Scientist: The target is 2,3-diketo-5-methylthio-1-phosphopentane phosphatase from the Cyanobacteriota/Melainabacteria group. Its site spans loops, strands and helices, with a hydrophobic patch alongside asparagines and lysines.

The target sequence is: MRKKIVVSDFDGTITKKDTLSKFLEDYADPRWLDIENDWRDGKFGSQECLTRQFALVPNLNPQMIDEFLDTVEIDKGFIPFANKAKENNVPVVILSDGLDYFINKILDKHNLDYINVITNHAYFNEYGKFIIEFPNDSSKCTNDAGTCKCKVVNNLKKLYETLYYVGDGASDFCVSKHPDVLFAKSGLAQYCKNNAINFIEYKTYDQLIDEVF

The binder is a 124-residue nanobody that starts as: QVQLQESGGGLVQAGGSLRLSCATSTHPLKNYDSAWFRQAPGKEREFVAVLYAIGDRTDYANSVKNRFTISRDNAKNTVYLQMNSLKPEDTAVYYCAAEQPGGILTDPSEVDNWGQGTQVTVSS

Structure prediction before any mutation:
């Protein structure tokens, strides 16, 4: 039985900024913000939100995404953390409401393509259309939209002695009480303070090395 | 939608071996839980083996434990079921399944993505 697993949010946690929000800001019709506000108001879940927001990107194509991805920065401390985890046979798993198309390309740029990613699926079909799929959709997690982070974390806890979770924002709120050790910054740290949830505050990913290894 | 293609079934004598394959060209199976199920004539579809994406952990039905091995080749994007010491009661149509992690893949009611199946027949 393996002893440790690290589960990490991606946007704002491994990347310096929310990648999909920045992409939509740069490339989508400004109405994507109205959809964002409706999602924040609870009118629909992340699955419908993502689908409608990406429909507002005119002439969406692979080169547009590649050009955008050249501008994406990651927390440089993640690289030595991931290398240390690999050396110690500790799995690092990305758990994200984002899109594998973006996440996998970012990981590939840093030779981190061996890292498992649990997220939504996106691809260009044979007609050049960008398709977003939700393989574990609402039929398996009826109360949440997109990837059900709480369910995934609870299932993984059955397989490992210690589950570490690393997050930064609202998508991580539901999971905040479930990990054995929670690393939080930004909105997640404030949420944990407001709700008396134990956590270790961090700023950069390399700060986690001594806490985990 | 994941499109799974099974192959490798056939007729084999009891005590023999077969290797089943399950492949797709559209989705990287390293990020999916992969499983094999089987259905004997007149019976419900039953769990055989699972390979969890994270940590490459495996689990097996008691009836096949120590005889069957599930594995994955990431370069070929293919999941295998190595079946050794085959018995007549292993005769069934074998189906592969793939689902994103975080669900229950040992319950056939939780599977949305099935292959078409491959027949395995074990003669006495």
């Amino acid at each position: 039985m393996r002893k440790k697993i690290v589960v990490s949010d991606f946007d704002g946690t491994i990347t310096k900024k929310d990648t999909l929000s920045k992409f939509l800001e740069d490339y989508a019709d400004p109405r994507w913000l109205d959809i964002e506000n409706d999602w924040r108001d609870g009118k629909f879940g992340s699955q419908e939100c993502l689908t409608r927001q990406f429909a507002l990107v005119p002439n969406l194509n692979p080169q547009m995404i590649d050009e955008f991805l050249d501008t994406v920065e990651i927390d440089k401390g993640f690289i030595p953390f991931a290398n240390k985890a690999k050396e110690n046979n500790v799995p690092v798993v990305i758990l994200s409401d984002g899109l594998d198309y973006f996440i996998n390309k970012i990981l590939d740029k840093h030779n981190l393509d061996y890292i498992n990613v649990i997220t939504n699926h996106a691809y260009f079909n044979e007609y050049g259309k960008f398709i977003i799929e939700f393989p574990n959709d609402s039929s398996k997690c009826t109360n949440d939209a997109g990837t059900c982070k709480c369910k995934v974390v609870n299932n993984l806890k059955k397989l490992y002695e210690t589950l570490y979770y690393v997050g930064d924002g609202a998508s991580d709120f539901c999971v905040s009480k479930h990990p054995d050790v929670l690393f939080a910054k930004s909105g997640l740290a404030q949420y944990c303070k407001n709700n008396a949830i134990n956590f270790i505050e961090y700023k950069t990913y390399d700060q986690l090395i001594d806490e985990v290894f | 939608q994941v499109q799974l293609q099974e192959s490798g079934g056939g007729l084999v004598q009891a005590g023999g071996s077969l290797r089943l394959s399950c492949a797709t060209s559209t989705h990287p199976l390293k990020n999916y839980d992969s499983a094999w199920f089987r259905q004997a004539p007149g019976k419900e579809r039953e769990f055989v083996a699972v390979l969890y994406a994270i940590g490459d952990r495996t689990d097996y039905a008691n009836s096949v434990k120590n005889r069957f091995t599930i594995s994955r080749d990431n370069a070929k994007n293919t999941v295998y079921l190595q079946m050794n010491s085959l018995k007549p009661e292993d005769t069934a149509v074998y189906y592969c399944a793939a689902e994103q992690p975080g669900g229950i893949l040992t319950d056939p009611s939780e599977v949305d993505n099935w292959g078409q199946g491959t027949q395995v027949t074990v003669s006495s």

Colleague: Numbering runs sequentially along each chain and follows no antibody scheme. However plausible, the structures and binding effects here are all computed, not measured.

Scientist: In the binder's CDR2, I54 rests against target P91, V93, N116 and L156. What does I54F do?

Colleague: It brings a large predicted loss, so the starting design stays. The mutant has no reliable modelled placement. Perhaps the aromatic ring fits this mostly hydrophobic patch less well than isoleucine does.

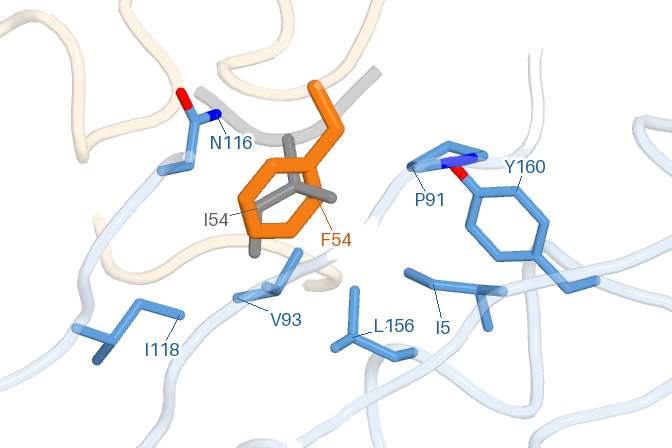
I54F near target P91, V93, N116 and L156, with the old side chain gray, the new one orange and target residues blue. Only one of the repeated predictions is pictured each time, with dashes for its possible hydrogen bonds; only those that persist from model to model count as bonds in the text.

Scientist: Binder Y52 has no steady target contact, while the backbone of G102 in CDR3 hydrogen-bonds to target N155. What about Y52R with G102R?

Colleague: Computed binding goes up sharply, making this the best design so far. R52 only grazes target L159, whereas R102 hydrogen-bonds to target N136 and lies against it and K151. The backbones of binder P101 and G103 now bond to N155. The contacts suggest that R102's long reach matters, but this mutant cannot separate the two edits.

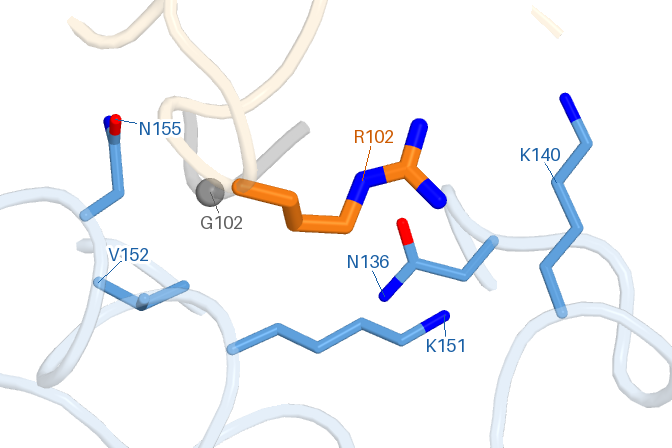
G102R with target N136, K151 and N155.

Scientist: With both arginines carried forward, binder G55 makes a backbone hydrogen bond to target R2. How does G55E fare?

Colleague: It is a better predicted binder and becomes the best design so far. E55 lies against target P91 and Y160 and hydrogen-bonds to the tyrosine. Glutamate probably helps by covering surface that glycine cannot reach while offering a hydrogen-bond acceptor.

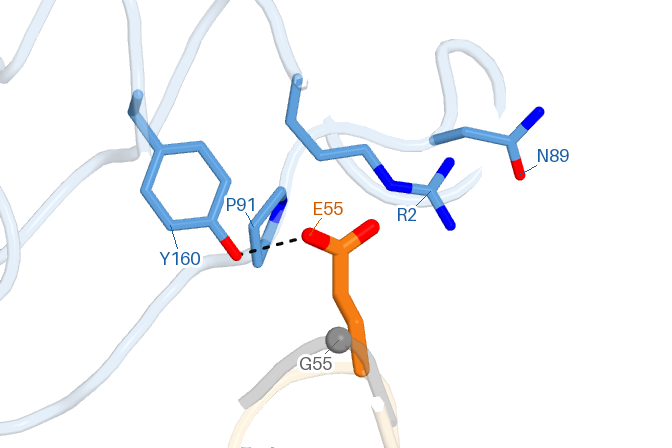
G55E with target R2, N89, P91 and Y160.

Scientist: Binder I54 now sits among target I5, P91, V93 and L156, with E55 on P91 and Y160. What happens with I54Y and E55R together?

Colleague: The predicted effect is strongly negative, and neither edit is kept. No trustworthy pose emerges. Tyrosine may fit poorly, as phenylalanine seems to, and arginine reverses the charge at 55, but either edit could be responsible.

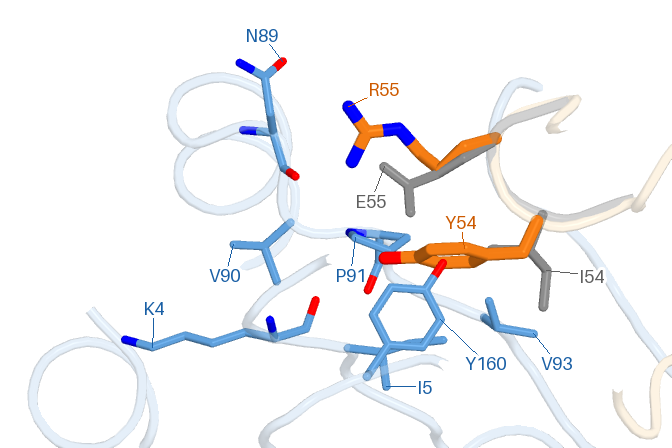
I54Y and E55R, laid onto the earlier design's pose, near target I5, P91, V93 and Y160.

Scientist: Binder E55 bonds to target Y160, and binder R102 engages target N136 and K151. Suppose both revert, through E55G and R102G?

Colleague: That mutant is a far poorer predicted binder, so E55 and R102 stay. G55 has no lasting contact, and G102 returns to its backbone bond with target N155. Binder P101 loses its bond to N155, and binder D112 its salt bridge to target K140. R52 is still present, so it apparently cannot sustain the gains alone.

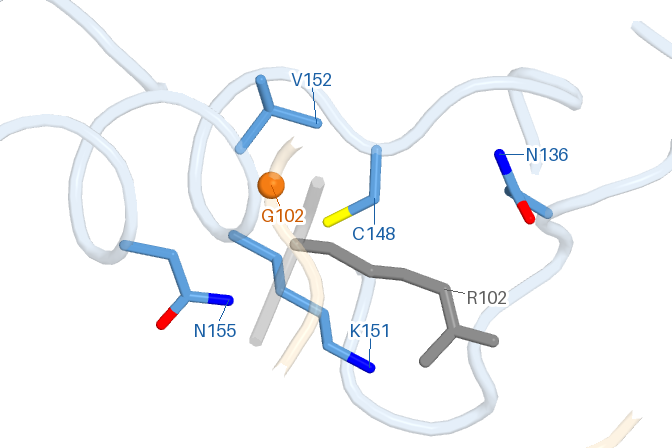
R102G with target N136, C148, K151 and N155.

Scientist: And R102I alone, replacing the binder arginine that bonds to target N136 and leans on K151?

Colleague: Computed binding goes down, and arginine is retained. I102 still touches N136 and K151, and its backbone bonds to target N155, but its side chain cannot hydrogen-bond. The binder's P101 bond and D112 salt bridge disappear again. Arginine's polar tip likely helps seat CDR3 in a way that neither glycine nor isoleucine can.

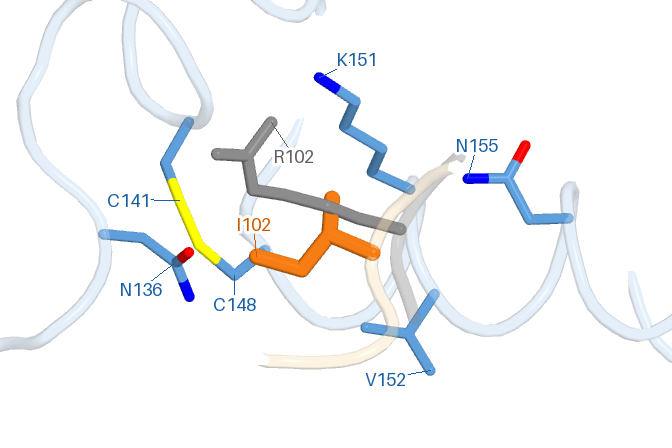
R102I with target N136, K151 and N155.

Scientist: Binder I54 contacts target I5, P91, V93 and L156. What follows from I54L?

Colleague: A large predicted loss, so isoleucine remains. L54 keeps V93 and L156 and picks up target N116, but lets go of I5 and P91. The two side chains are equal in size and similarly hydrophobic, which suggests that this patch is sensitive to where the chain branches.

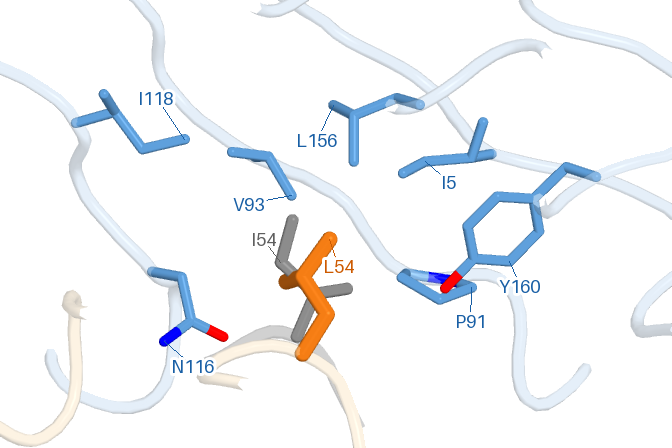
I54L with target I5, P91, V93, N116 and L156.

Scientist: In CDR1, the backbone of binder T26 hydrogen-bonds to target H121. What is the effect of T26I?

Colleague: Predicted binding is essentially unchanged, and the edit is not carried forward. I26 makes no consistent contact, while the backbone of binder I104 gains a bond to target N155. The H121 bond may be worth little, or the new one may offset it.

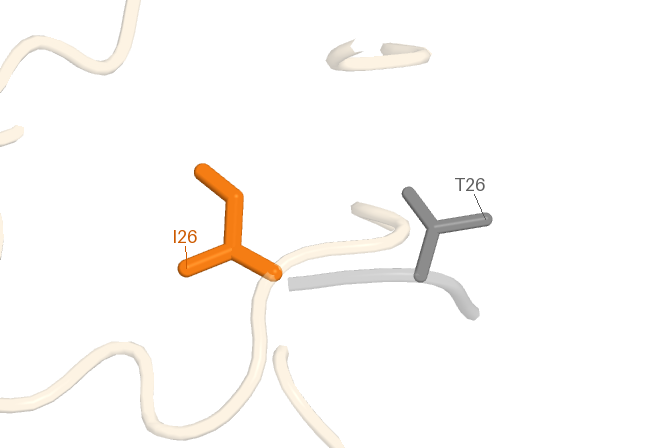
T26I, with the old binder laid onto the new pose and no target residue close enough to draw.

Scientist: Binder N31 nestles against target N116 and V117, hydrogen-bonding to N116 and the V117 backbone. How about N31F?

Colleague: Computed binding goes down steeply, so N31 is kept. F31 merely brushes target D113, Y114 and N116, and neighbouring binder K30 loses its bonds to D113 and N116. The ring cannot replace the amide's hydrogen bonds, and their loss probably loosens this stretch of CDR1.

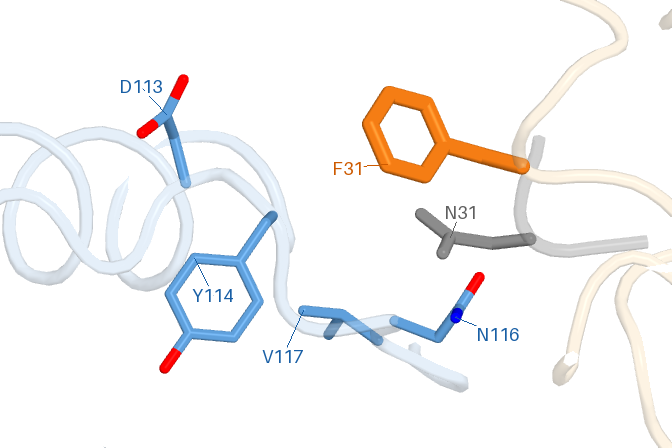
N31F with target D113, Y114, N116 and V117.

Scientist: What does I54K do, where the binder's isoleucine meets target I5, P91, V93 and L156?

Colleague: It makes a much poorer predicted binder and is dropped. The complex cannot be modelled with confidence. Burying a charge among nonpolar residues is presumably costly, and lysine, like the other replacements here, lacks isoleucine's shape.

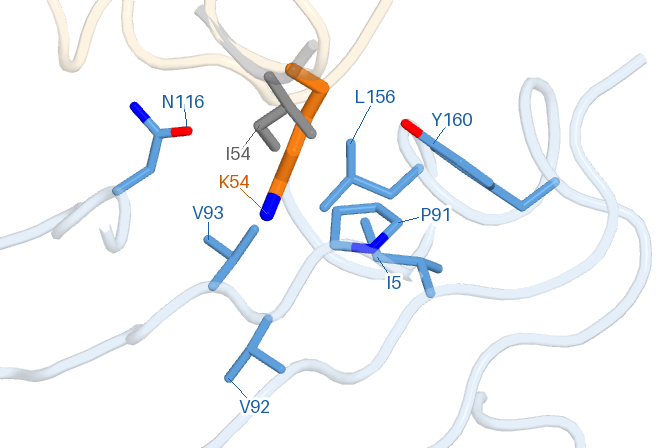
I54K, laid onto the earlier design's pose, near target I5, P91, V93 and L156.

Scientist: In CDR3, binder I104 makes only glancing contact with target N155. What comes of I104D?

Colleague: The predicted effect is positive, and this is now the best design so far. D104 touches N155 just as lightly, so the contacts do not explain the gain. Aspartate might suit an exposed position near the target's lysines, but that is conjecture.

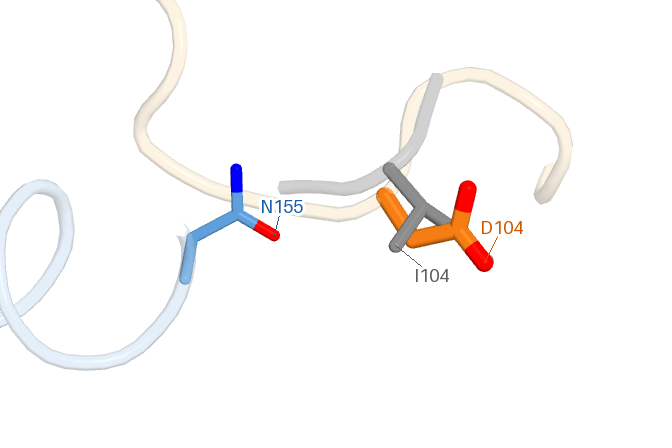
I104D beside target N155.

Scientist: With D104 in place, binder N31 still bonds to target N116 and the V117 backbone. What about N31P?

Colleague: That is a predicted loss, so asparagine stays. P31 only skims target V117 and I118, and binder K30 loses its backbone bond to N116. Proline and phenylalanine differ greatly in shape, yet both lack the side-chain amide, which points to its hydrogen bonds as the useful feature.

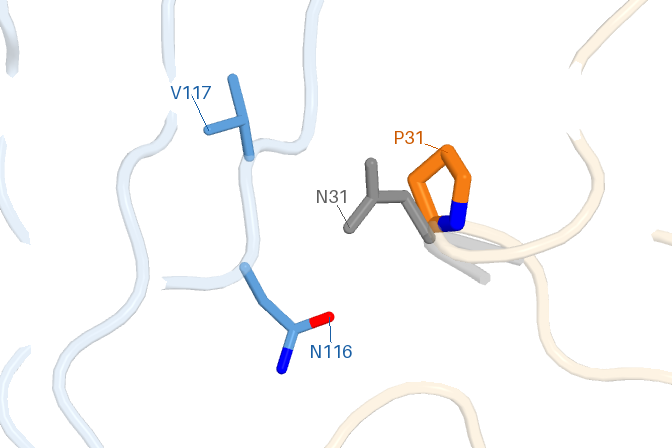
N31P with target N116 and V117.

Scientist: Binder P28 rests on target H121. Binder K30 bonds to the backbone of target D113 and, through its own backbone, to N116. How do P28I and K30S fare together?

Colleague: The predicted effect is negative, and both are set aside. I28 leaves H121 and hardly reaches the target's N104, while S30 keeps only the N116 bond. Binder T26 also loses its bond to H121, and binder H27 its contact with target E133. CDR1 seems to lose some grip, though neither edit can be singled out.

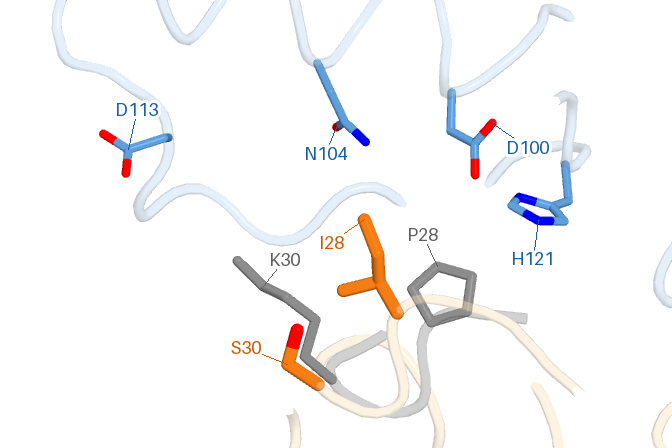
K30S and P28I with target D100, N104, D113 and H121.

Scientist: In CDR3, binder D112 forms a salt bridge with target K140. What does D112E do?

Colleague: Computed binding holds about level, and D112 remains. E112 preserves the bridge and also lies against K140. The flexible lysine can probably accommodate either length of acidic side chain.

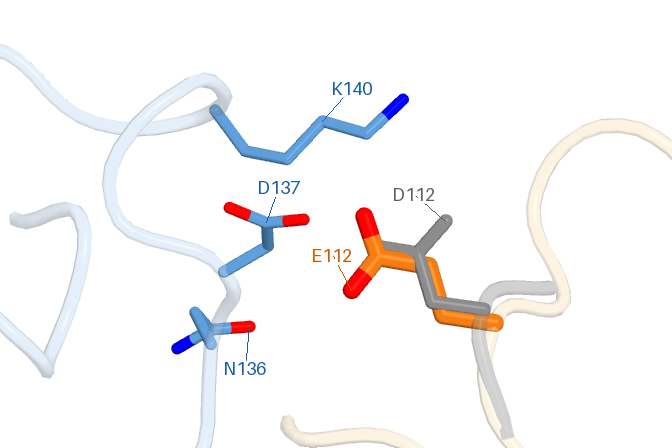
D112E with target N136, D137 and K140.

Scientist: Binder Y32 in CDR1 sits against target P135, and binder D104 lightly touches target N155. What happens with Y32R plus D104F?

Colleague: The pair gives a large predicted loss and is not adopted. F104 settles against target K151 and N155, but R32 finds no stable partner, and binder H27, P28 and K30 lose contacts too. A disturbed CDR1 may outweigh the added packing, although removing the aspartate could also contribute.

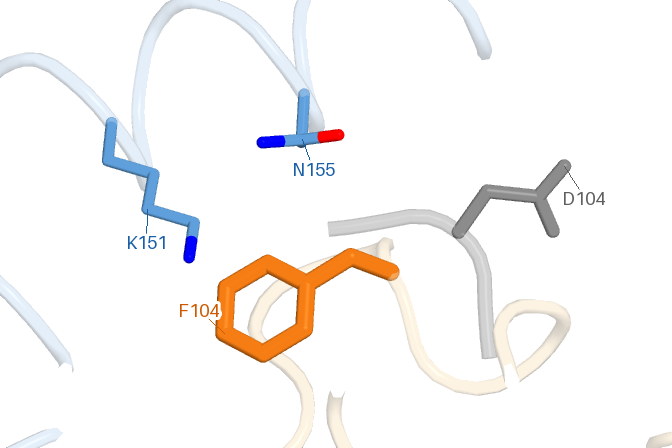
D104F with target K151 and N155.

Scientist: Which design is best overall?

Colleague: The one carrying Y52R, G55E, G102R and I104D. It is a far better predicted binder than the start, with a confidently modelled interface.

Its sequence is: QVQLQESGGGLVQAGGSLRLSCATSTHPLKNYDSAWFRQAPGKEREFVAVLRAIEDRTDYANSVKNRFTISRDNAKNTVYLQMNSLKPEDTAVYYCAAEQPRGDLTDPSEVDNWGQGTQVTVSS

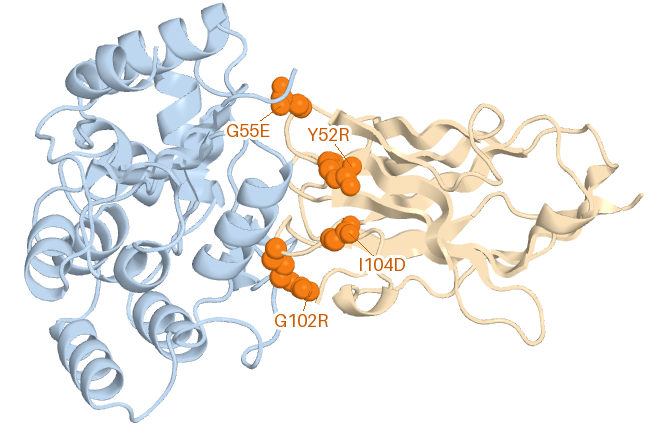
The whole final complex, with the target pale blue, the binder pale orange and side chains that differ from the start as orange spheres.

Scientist: So what does this target want from a binder?

Colleague: In CDR2, the predictions favor isoleucine at 54 for the target's hydrophobic I5, P91, V93 and L156, and glutamate at 55 to bond with target Y160. In CDR1, they favor a small amide at 31 for target N116 and V117. Binder P28, K30 and Y32 also look worth keeping, though that evidence comes from paired edits.

In CDR3, they favor arginine at 102 reaching target N136, aspartate over isoleucine at 104, and either acidic residue at 112 facing target K140. Binder Q100, P101 and G103 add modelled hydrogen bonds but are untested, and the value of R52 is unresolved.

The predictions argue against rings, a positive charge or even different branching at binder position 54, and against trading the hydrogen-bonding side chains at 31 and 102 for nonpolar ones.